Reading a minibinder's interface with a RelE/ParE family toxin

A phenylalanine on one of the target's strands lies among helical residues at this binding site, an aromatic ring with both greasy and charged neighbours. The target is a bacterial type II toxin-antitoxin system toxin of the RelE/ParE family, and the binder is an 87-residue design with three helices. Every structure and outcome here comes from computation, and none has been checked by experiment.

Target sequence: MTPRYRVEFTRSARKEFERLPAKFRSKVIEALTLLSVNPYSELLQIKKLRGEEHLFRVRLRDHRVVYEIRDKTLVVTVIKIGHRREVYRR

Starting binder: MSKEERLAKYFELLIEALEHVLDQAENAPNMSPDDRRFRLKFIQEFLRNLIKKLKKMKQTPEVKELLKEAKKVQKRVEKIVKKAKKQ

This is the structural model for those sequences.
């Protein structure tokens, strides 16, 4: 199996990741590992974000992971990890 | 293909991908020590959960081999973490 994509985190996404409950961090890691092999995997609930050229979102139950795919350099950059509780909280 | 066979092939893919991620983390000349530790922690946590899932599956010869491979990768990560702590 050939290597596909390198996964990177923005500084803010890294902080969001580190603050996740351990069980959910595992789900995020699993998703990102799959994306490193096939960033368009049908095993994941992926949507392309409208109006953003290279941005995608994967849904993992109560969380969403926003990432950028750079096919020319084979990099997936995690930009944001959001919990629906955060959206709800005002 | 059965649900169990699909899961086994899925985990095989994950373990192979993880080995490539480890190669990148271990051999990146310009990666900061902090970034390396973050990536290694990420991999270590994932492996712990992957091994847990494999242990819950029916222990066919294929699953036993995958579990063995996952533990091998886990030991490799531990060595890299130990090396990284020495700076």
């Amino acid at each position: 199996m050939t290597p596909r994509y390198r996964v990177e985190f923005t500084r803010s996404a890294r902080k969001e990741f580190e603050r996740l409950p351990a069980k959910f961090r595992s789900k995020v890691i699993e998703a990102l590992t799959l994306l490193s092999v096939n960033p368009y995997s049908e095993l994941l609930q992926i949507k392309k974000l409208r109006g953003e050229e290279h941005l995608f979102r994967v849904r993992l139950r109560d969380h969403r992971v926003v990432y950028e795919i750079r096919d020319k350099t084979l990099v997936v950059t995690v930009i944001k990890i959001g919990h629906r509780r955060e959206v709800y909280r005002r | 293909m059965s649900k169990e066979e699909r899961l086994a092939k899925y985990f095989e893919l994950l373990i192979e991908a993880l080995e490539h991620v480890l190669d990148q983390a271990e051999n990146a000349p310009n990666m900061s020590p902090d970034d390396r530790r973050f990536r290694l922690k990420f991999i270590q946590e994932f492996l712990r959960n992957l091994i847990k899932k494999l242990k819950k599956m029916k222990q066919t010869p294929e699953v036993k081999e995958l579990l063995k491979e996952a533990k091998k990768v886990q030991k490799r990560v531990e060595k890299i973490v130990k090396k990284a702590k020495k700076q």

That phenylalanine is the target's F9. The binder's first helix lies along target T33 and L34, and its second covers target F9, F17 and I29. Replacements are always in the binder, and each mutant is built on and compared with the current lead, initially the starting design.

What do Q24V, D35S and F38Y do together? Q24 grazes target R6, D35 forms a salt bridge with target R14, and F38 rests against target F9, R14, F17 and E18.

Prediction: The mutant ranks far worse and cannot be placed reliably. Losing a charge pair or pushing a hydroxyl into a largely nonpolar patch could be responsible.

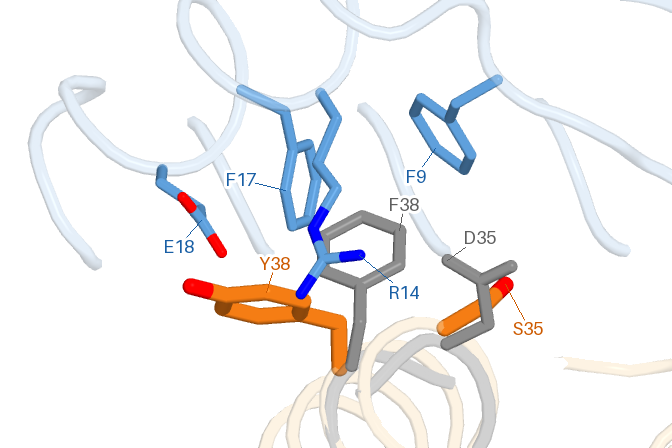
F38Y and D35S, laid onto the earlier pose near target F9, R14, F17 and E18, with old side chains gray, new ones orange and target residues blue. Dashes in these pictures mark polar contacts in a single prediction; the discussion ignores those that don't recur across predictions.

How about I15F in the first helix, with E78D and V81A in the third? None of the old residues keeps contact with the target.

Prediction: The modelled interface improves greatly, and this becomes the current lead. The new residues make no lasting contact either, so the effect is presumably indirect, perhaps through helix packing. Binder A17 gains target V37, binder H20 trades target P3 for a hydrogen bond to R4, and binder D35 loses its salt bridge.

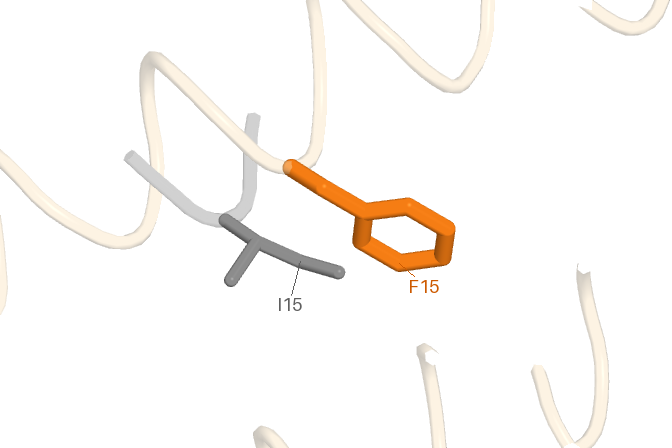
I15F, with no target residue close enough to draw.

What follows from L18M, F38Y and N49F? L18 touches target T33, F38 covers the patch around target F9, and N49 hydrogen-bonds to target S26.

Prediction: It falls far behind, with no dependable pose. Phenylalanine cannot keep the bond to S26, though F38Y, shared with the first mutant, is also a suspect.

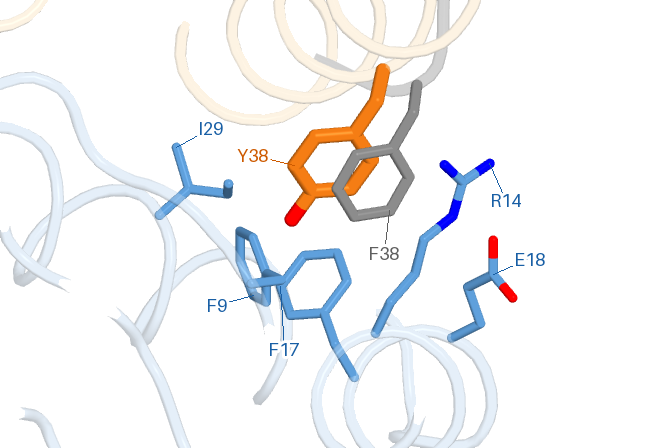
F38Y, laid onto the earlier pose near target F9, R14, F17, E18 and I29.

How do L18Y and F42I fare? L18 meets target T33, while F42 spans target F17, E18, R25 and I29.

Prediction: Predicted binding is much weaker. Y18 still touches T33, and I42 keeps F17 and I29 and reaches target F9, but lets go of E18 and R25. A short, branched chain may fill this space less well than a ring.

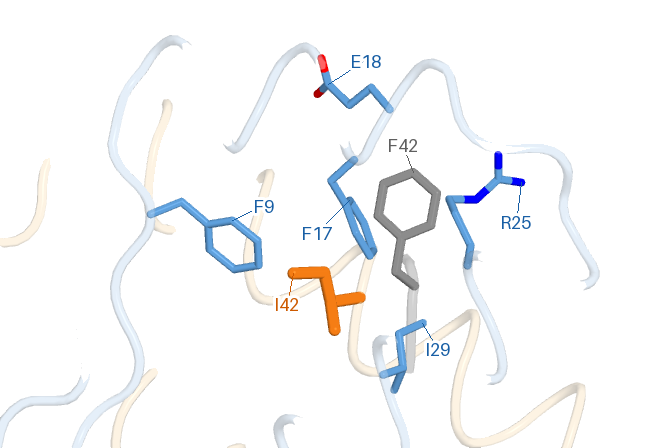
F42I among target F9, F17, E18, R25 and I29.

What happens with A8S and K41G, in the first and second helices? Neither old residue holds onto the target.

Prediction: The mutant ranks far worse. The new residues also stay clear, yet binder Y10 loses target L43 and binder L14 loses target E30 and T33. Serine and especially glycine favor helices less than the residues they replace, which may unsettle the binding face.

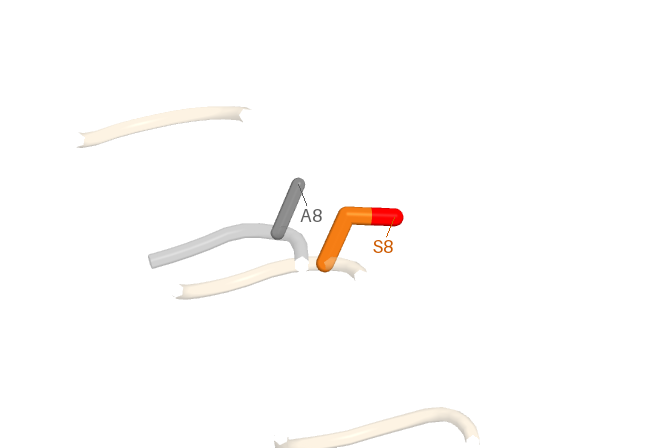
A8S, with no target residue within drawing range.

What comes of F38N with F42Y? The two rings sit a helical turn apart, and both touch target F17 and E18.

Prediction: The modelled interface deteriorates sharply. Y42 keeps target F17, R25 and I29, but N38 only brushes E18, and binder D34 loses its salt bridge to target R14. A small polar amide probably leaves the aromatic patch poorly covered.

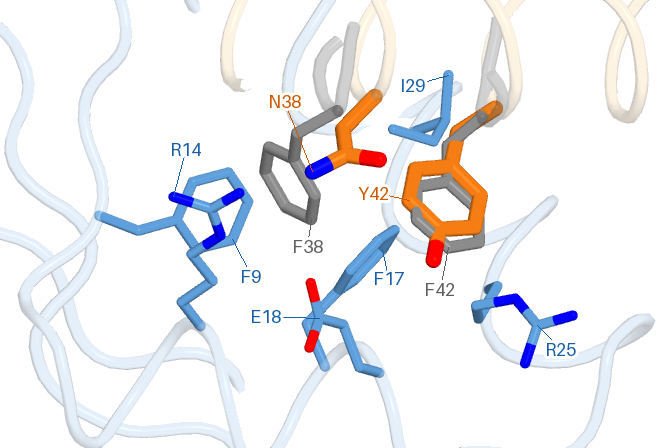
F42Y and F38N beside target F9, R14, F17, E18, R25 and I29.

Where do Y10F and R39N take the design? Y10 hydrogen-bonds to target E30 and leans on L34 and L43, while R39 hydrogen-bonds to the backbone of target V7.

Prediction: This pair comes out far behind, and the binder shifts. F10 only skims E30 and L43, and N39 hardly reaches V7. Removing the hydroxyl and shortening the arginine plausibly releases both anchors.

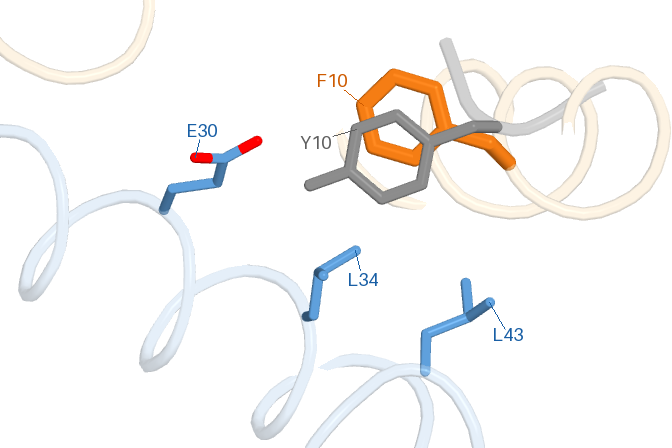
Y10F next to target E30, L34 and L43.

What of L18F, F42V and F46Y? L18 contacts target T33, F42 reaches from target F17 to I29, and F46 lies over target S26, I29 and E30.

Prediction: The result ranks far worse. F18 adds I29, and Y46 gains a hydrogen bond to E30 but leaves I29. V42 retains only F17 and I29, and binder N49 loses its bond to S26. The new bond apparently cannot offset these losses.

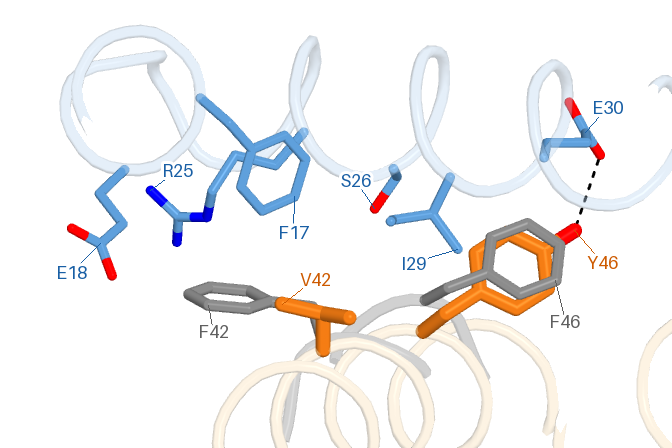
F42V and F46Y with target F17, E18, R25, S26, I29 and E30.

What is the effect of Y10F, L14K and N49T? Y10 bonds to target E30, L14 nestles against target E30, T33 and L34, and N49 bonds to target S26.

Prediction: It drops far behind, and its placement is uncertain. The hydroxyl is gone again, and lysine puts a charge beside nonpolar L34; either could contribute.

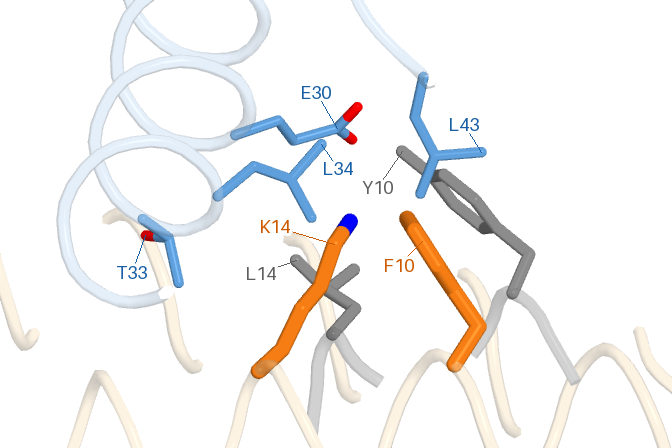
Y10F and L14K near target E30, T33, L34 and L43.

How does the first helix respond to Y10D, L13F and V21Q? Y10 engages target E30, L34 and L43, while L13 lightly touches L43 and V21 grazes target T33 and S36.

Prediction: Predicted binding is far weaker, with no trustworthy pose. Aspartate lacks the ring and might be repelled by E30.

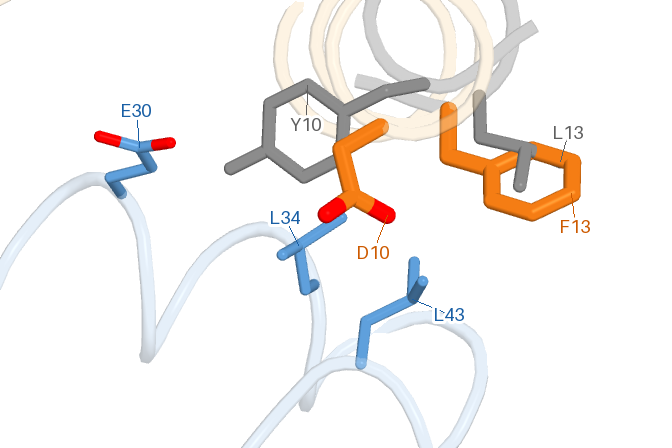
Y10D and L13F, laid onto the earlier pose beside target E30, L34 and L43.

And Y10N, A17R and F42I? Y10 bonds to target E30, little A17 fits against target T33 and V37, and F42 covers target F17 and I29.

Prediction: The mutant ranks much worse and finds no settled position. Two rings disappear, and arginine may be too large for alanine's place.

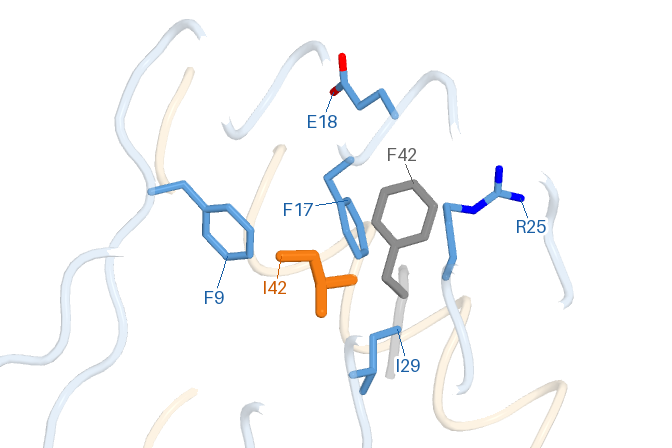
F42I with target F9, F17, E18, R25 and I29.

What do A17G, F38T and E45D bring? A17 meets target T33 and V37, F38 covers target F9 and F17, and E45 touches target A22 and forms a salt bridge with R25.

Prediction: The modelled interface deteriorates greatly. G17 makes only glancing contacts, T38 just brushes target E18, and D45 has no lasting partner. Each side chain is shorter, so lost reach is a likely cause: even with the same charge, aspartate misses R25.

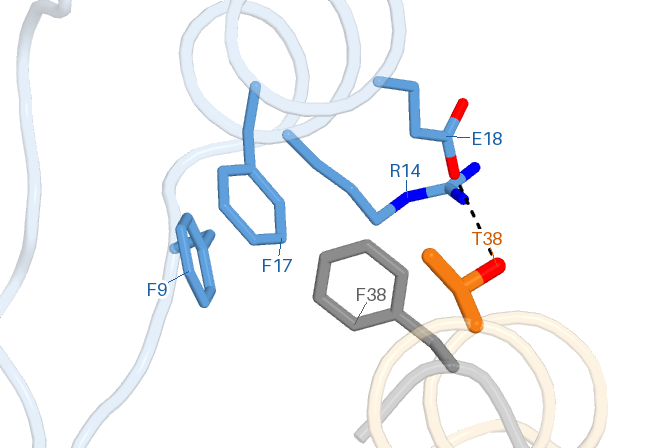
F38T facing target F9, R14, F17 and E18.

How do E12K, D23E and K85A play out? E12 and D23 in the first helix, and K85 in the third, have no stable target contact.

Prediction: They leave the design far behind. The new residues have no partners either, while binder L18 loses target T33 and binder F42 slides from target E18 and R25 toward L32. The contacts give no clear explanation for so large a drop.

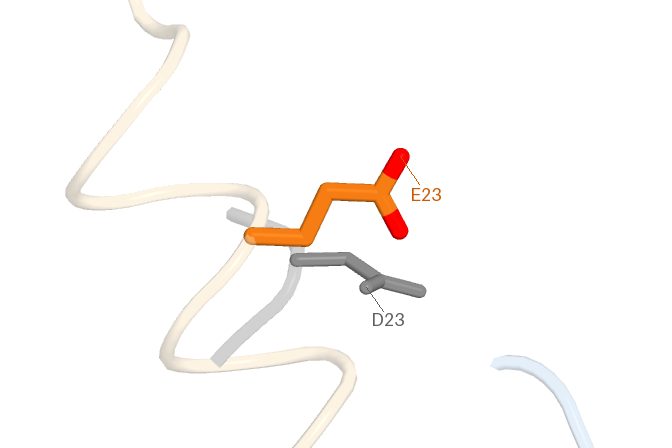
D23E, with no target residue near enough to show.

What results from Q24N, D35Q and E45M? Q24 skims target R4, Y5 and R6, D35 is now unpartnered, and E45 pairs with target R25.

Prediction: This mutant ranks far worse, without a reliable pose. Methionine cannot form the salt bridge, and losing two acids may suit this arginine-rich surface poorly.

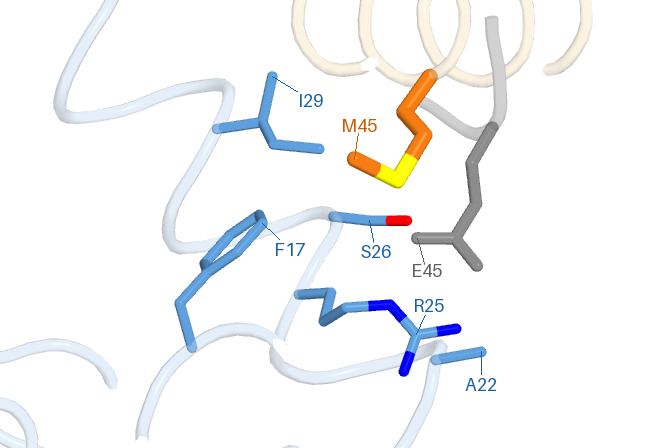
E45M near target F17, A22, R25, S26 and I29.

What about L18Y with F38M? L18 rests on target T33, and F38 on target F9, R14, F17 and E18.

Prediction: Predicted binding weakens greatly, and the pose is unresolved. Flexible methionine may be a poor substitute for a flat ring, but L18Y also appeared in an earlier losing mutant.

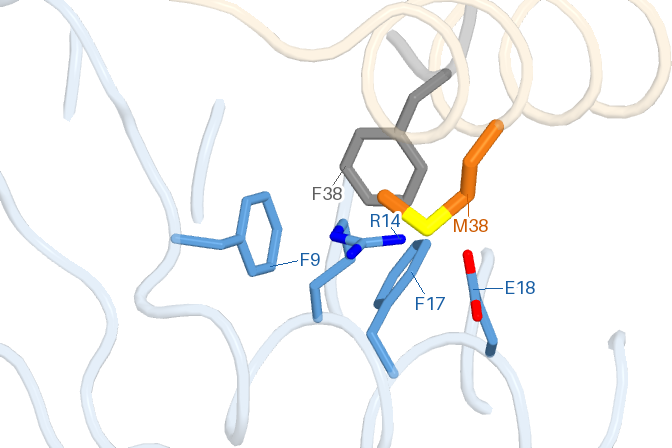
F38M beside target F9, R14, F17 and E18.

How do F42L and E45R compare with the current lead? Both old residues touch target R25, F42 with its ring and E45 through a salt bridge.

Prediction: They come out far behind, with no credible placement. Arginine facing arginine would probably replace attraction with repulsion, and leucine offers less surface than phenylalanine.

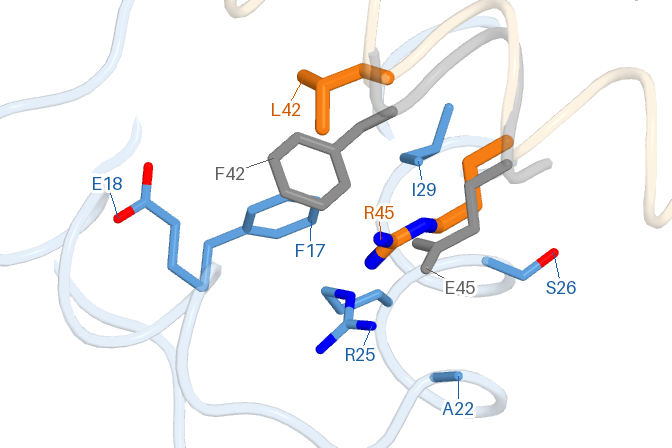
F42L and E45R among target F17, E18, A22, R25, S26 and I29.

What changes with Q24E and F42M? Q24 grazes target R4, Y5 and R6, and F42 contacts target F17, E18, R25 and I29.

Prediction: The mutant ranks worse, though less severely than the earlier losers. E24 settles against target R6, and M42 touches target F9, F17 and I29. Binder L14 loses target E30 and L34. Methionine may partly stand in for the ring, or the acid may compensate.

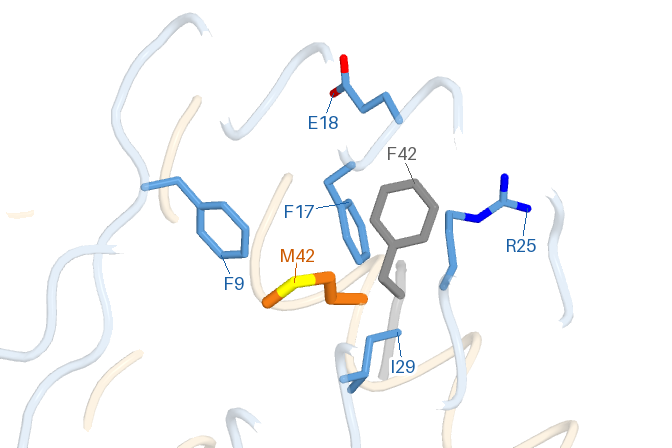
F42M with target F9, F17, E18, R25 and I29.

What do N27E and K82A do? N27 in the first helix and K82 in the third make no persistent target contact.

Prediction: The design comes out far ahead and becomes the current lead. Neither new residue holds the target, but the pose moves. Binder R6 and K9 reach target L43, and binder E19 pairs with target R4. Binder Y10 leaves L43, and binder L14 leaves target E30 and T33. A more negative binder may suit the basic target, though the contacts do not establish this.

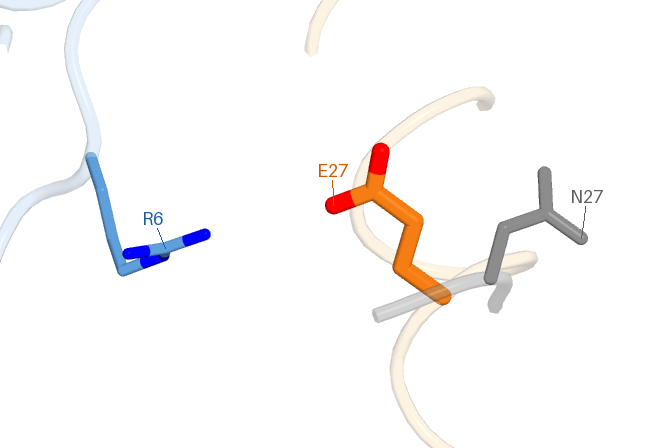
N27E near target R6.

What is the outcome of M1N and E16F? M1, at the binder's tip, touches target E42, and E16 lies against target V37.

Prediction: The modelled interface deteriorates. F16 keeps V37, but N1 loses E42. Binder Y10 and L14 regain their earlier contacts, while the new ones from binder R6, K9 and E19 vanish. The replacements seem to undo the preceding shift.

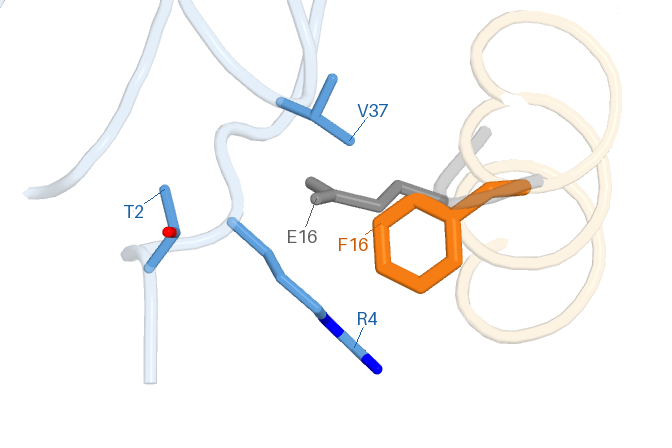
E16F beside target T2, R4 and V37.

The best design overall carries I15F, N27E, E78D, V81A and K82A. It ranks far better than the start, with a confidently predicted interface.

Final binder: MSKEERLAKYFELLFEALEHVLDQAEEAPNMSPDDRRFRLKFIQEFLRNLIKKLKKMKQTPEVKELLKEAKKVQKRVDKIAAKAKKQ

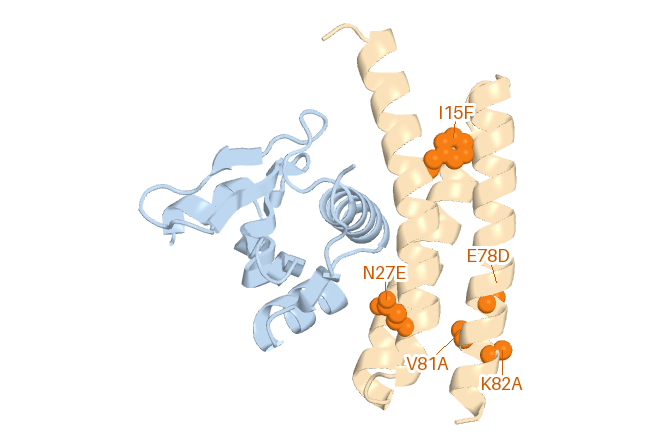
The final complex, with the target pale blue, the binder pale orange and side chains that differ from the start as orange spheres.

The predictions favor phenylalanines at binder positions 38, 42 and 46, covering the nonpolar surface formed by target F9, F17, I29 and L32. They also favor tyrosine at 10, whose ring meets target L34 while its hydroxyl bonds to E30. Around this core, binder E19, D34 and E45 pair with target R4, R14 and R25, and binder K9 and K53 pair with target E42 and E30. Binder H20 bonds to the backbone of target Y5, and binder L13 meets target L43.

The predictions argue against smaller or more polar side chains at 38 and 42, removing the hydroxyl at 10, shortening or reversing the acid at 45, and placing glycine in the helices. Every mutant carried several replacements, so these preferences are inferences. Both gains come from positions without steady target contact, as do some large losses, so the predictions favor keeping the aromatic core while varying its surroundings with care.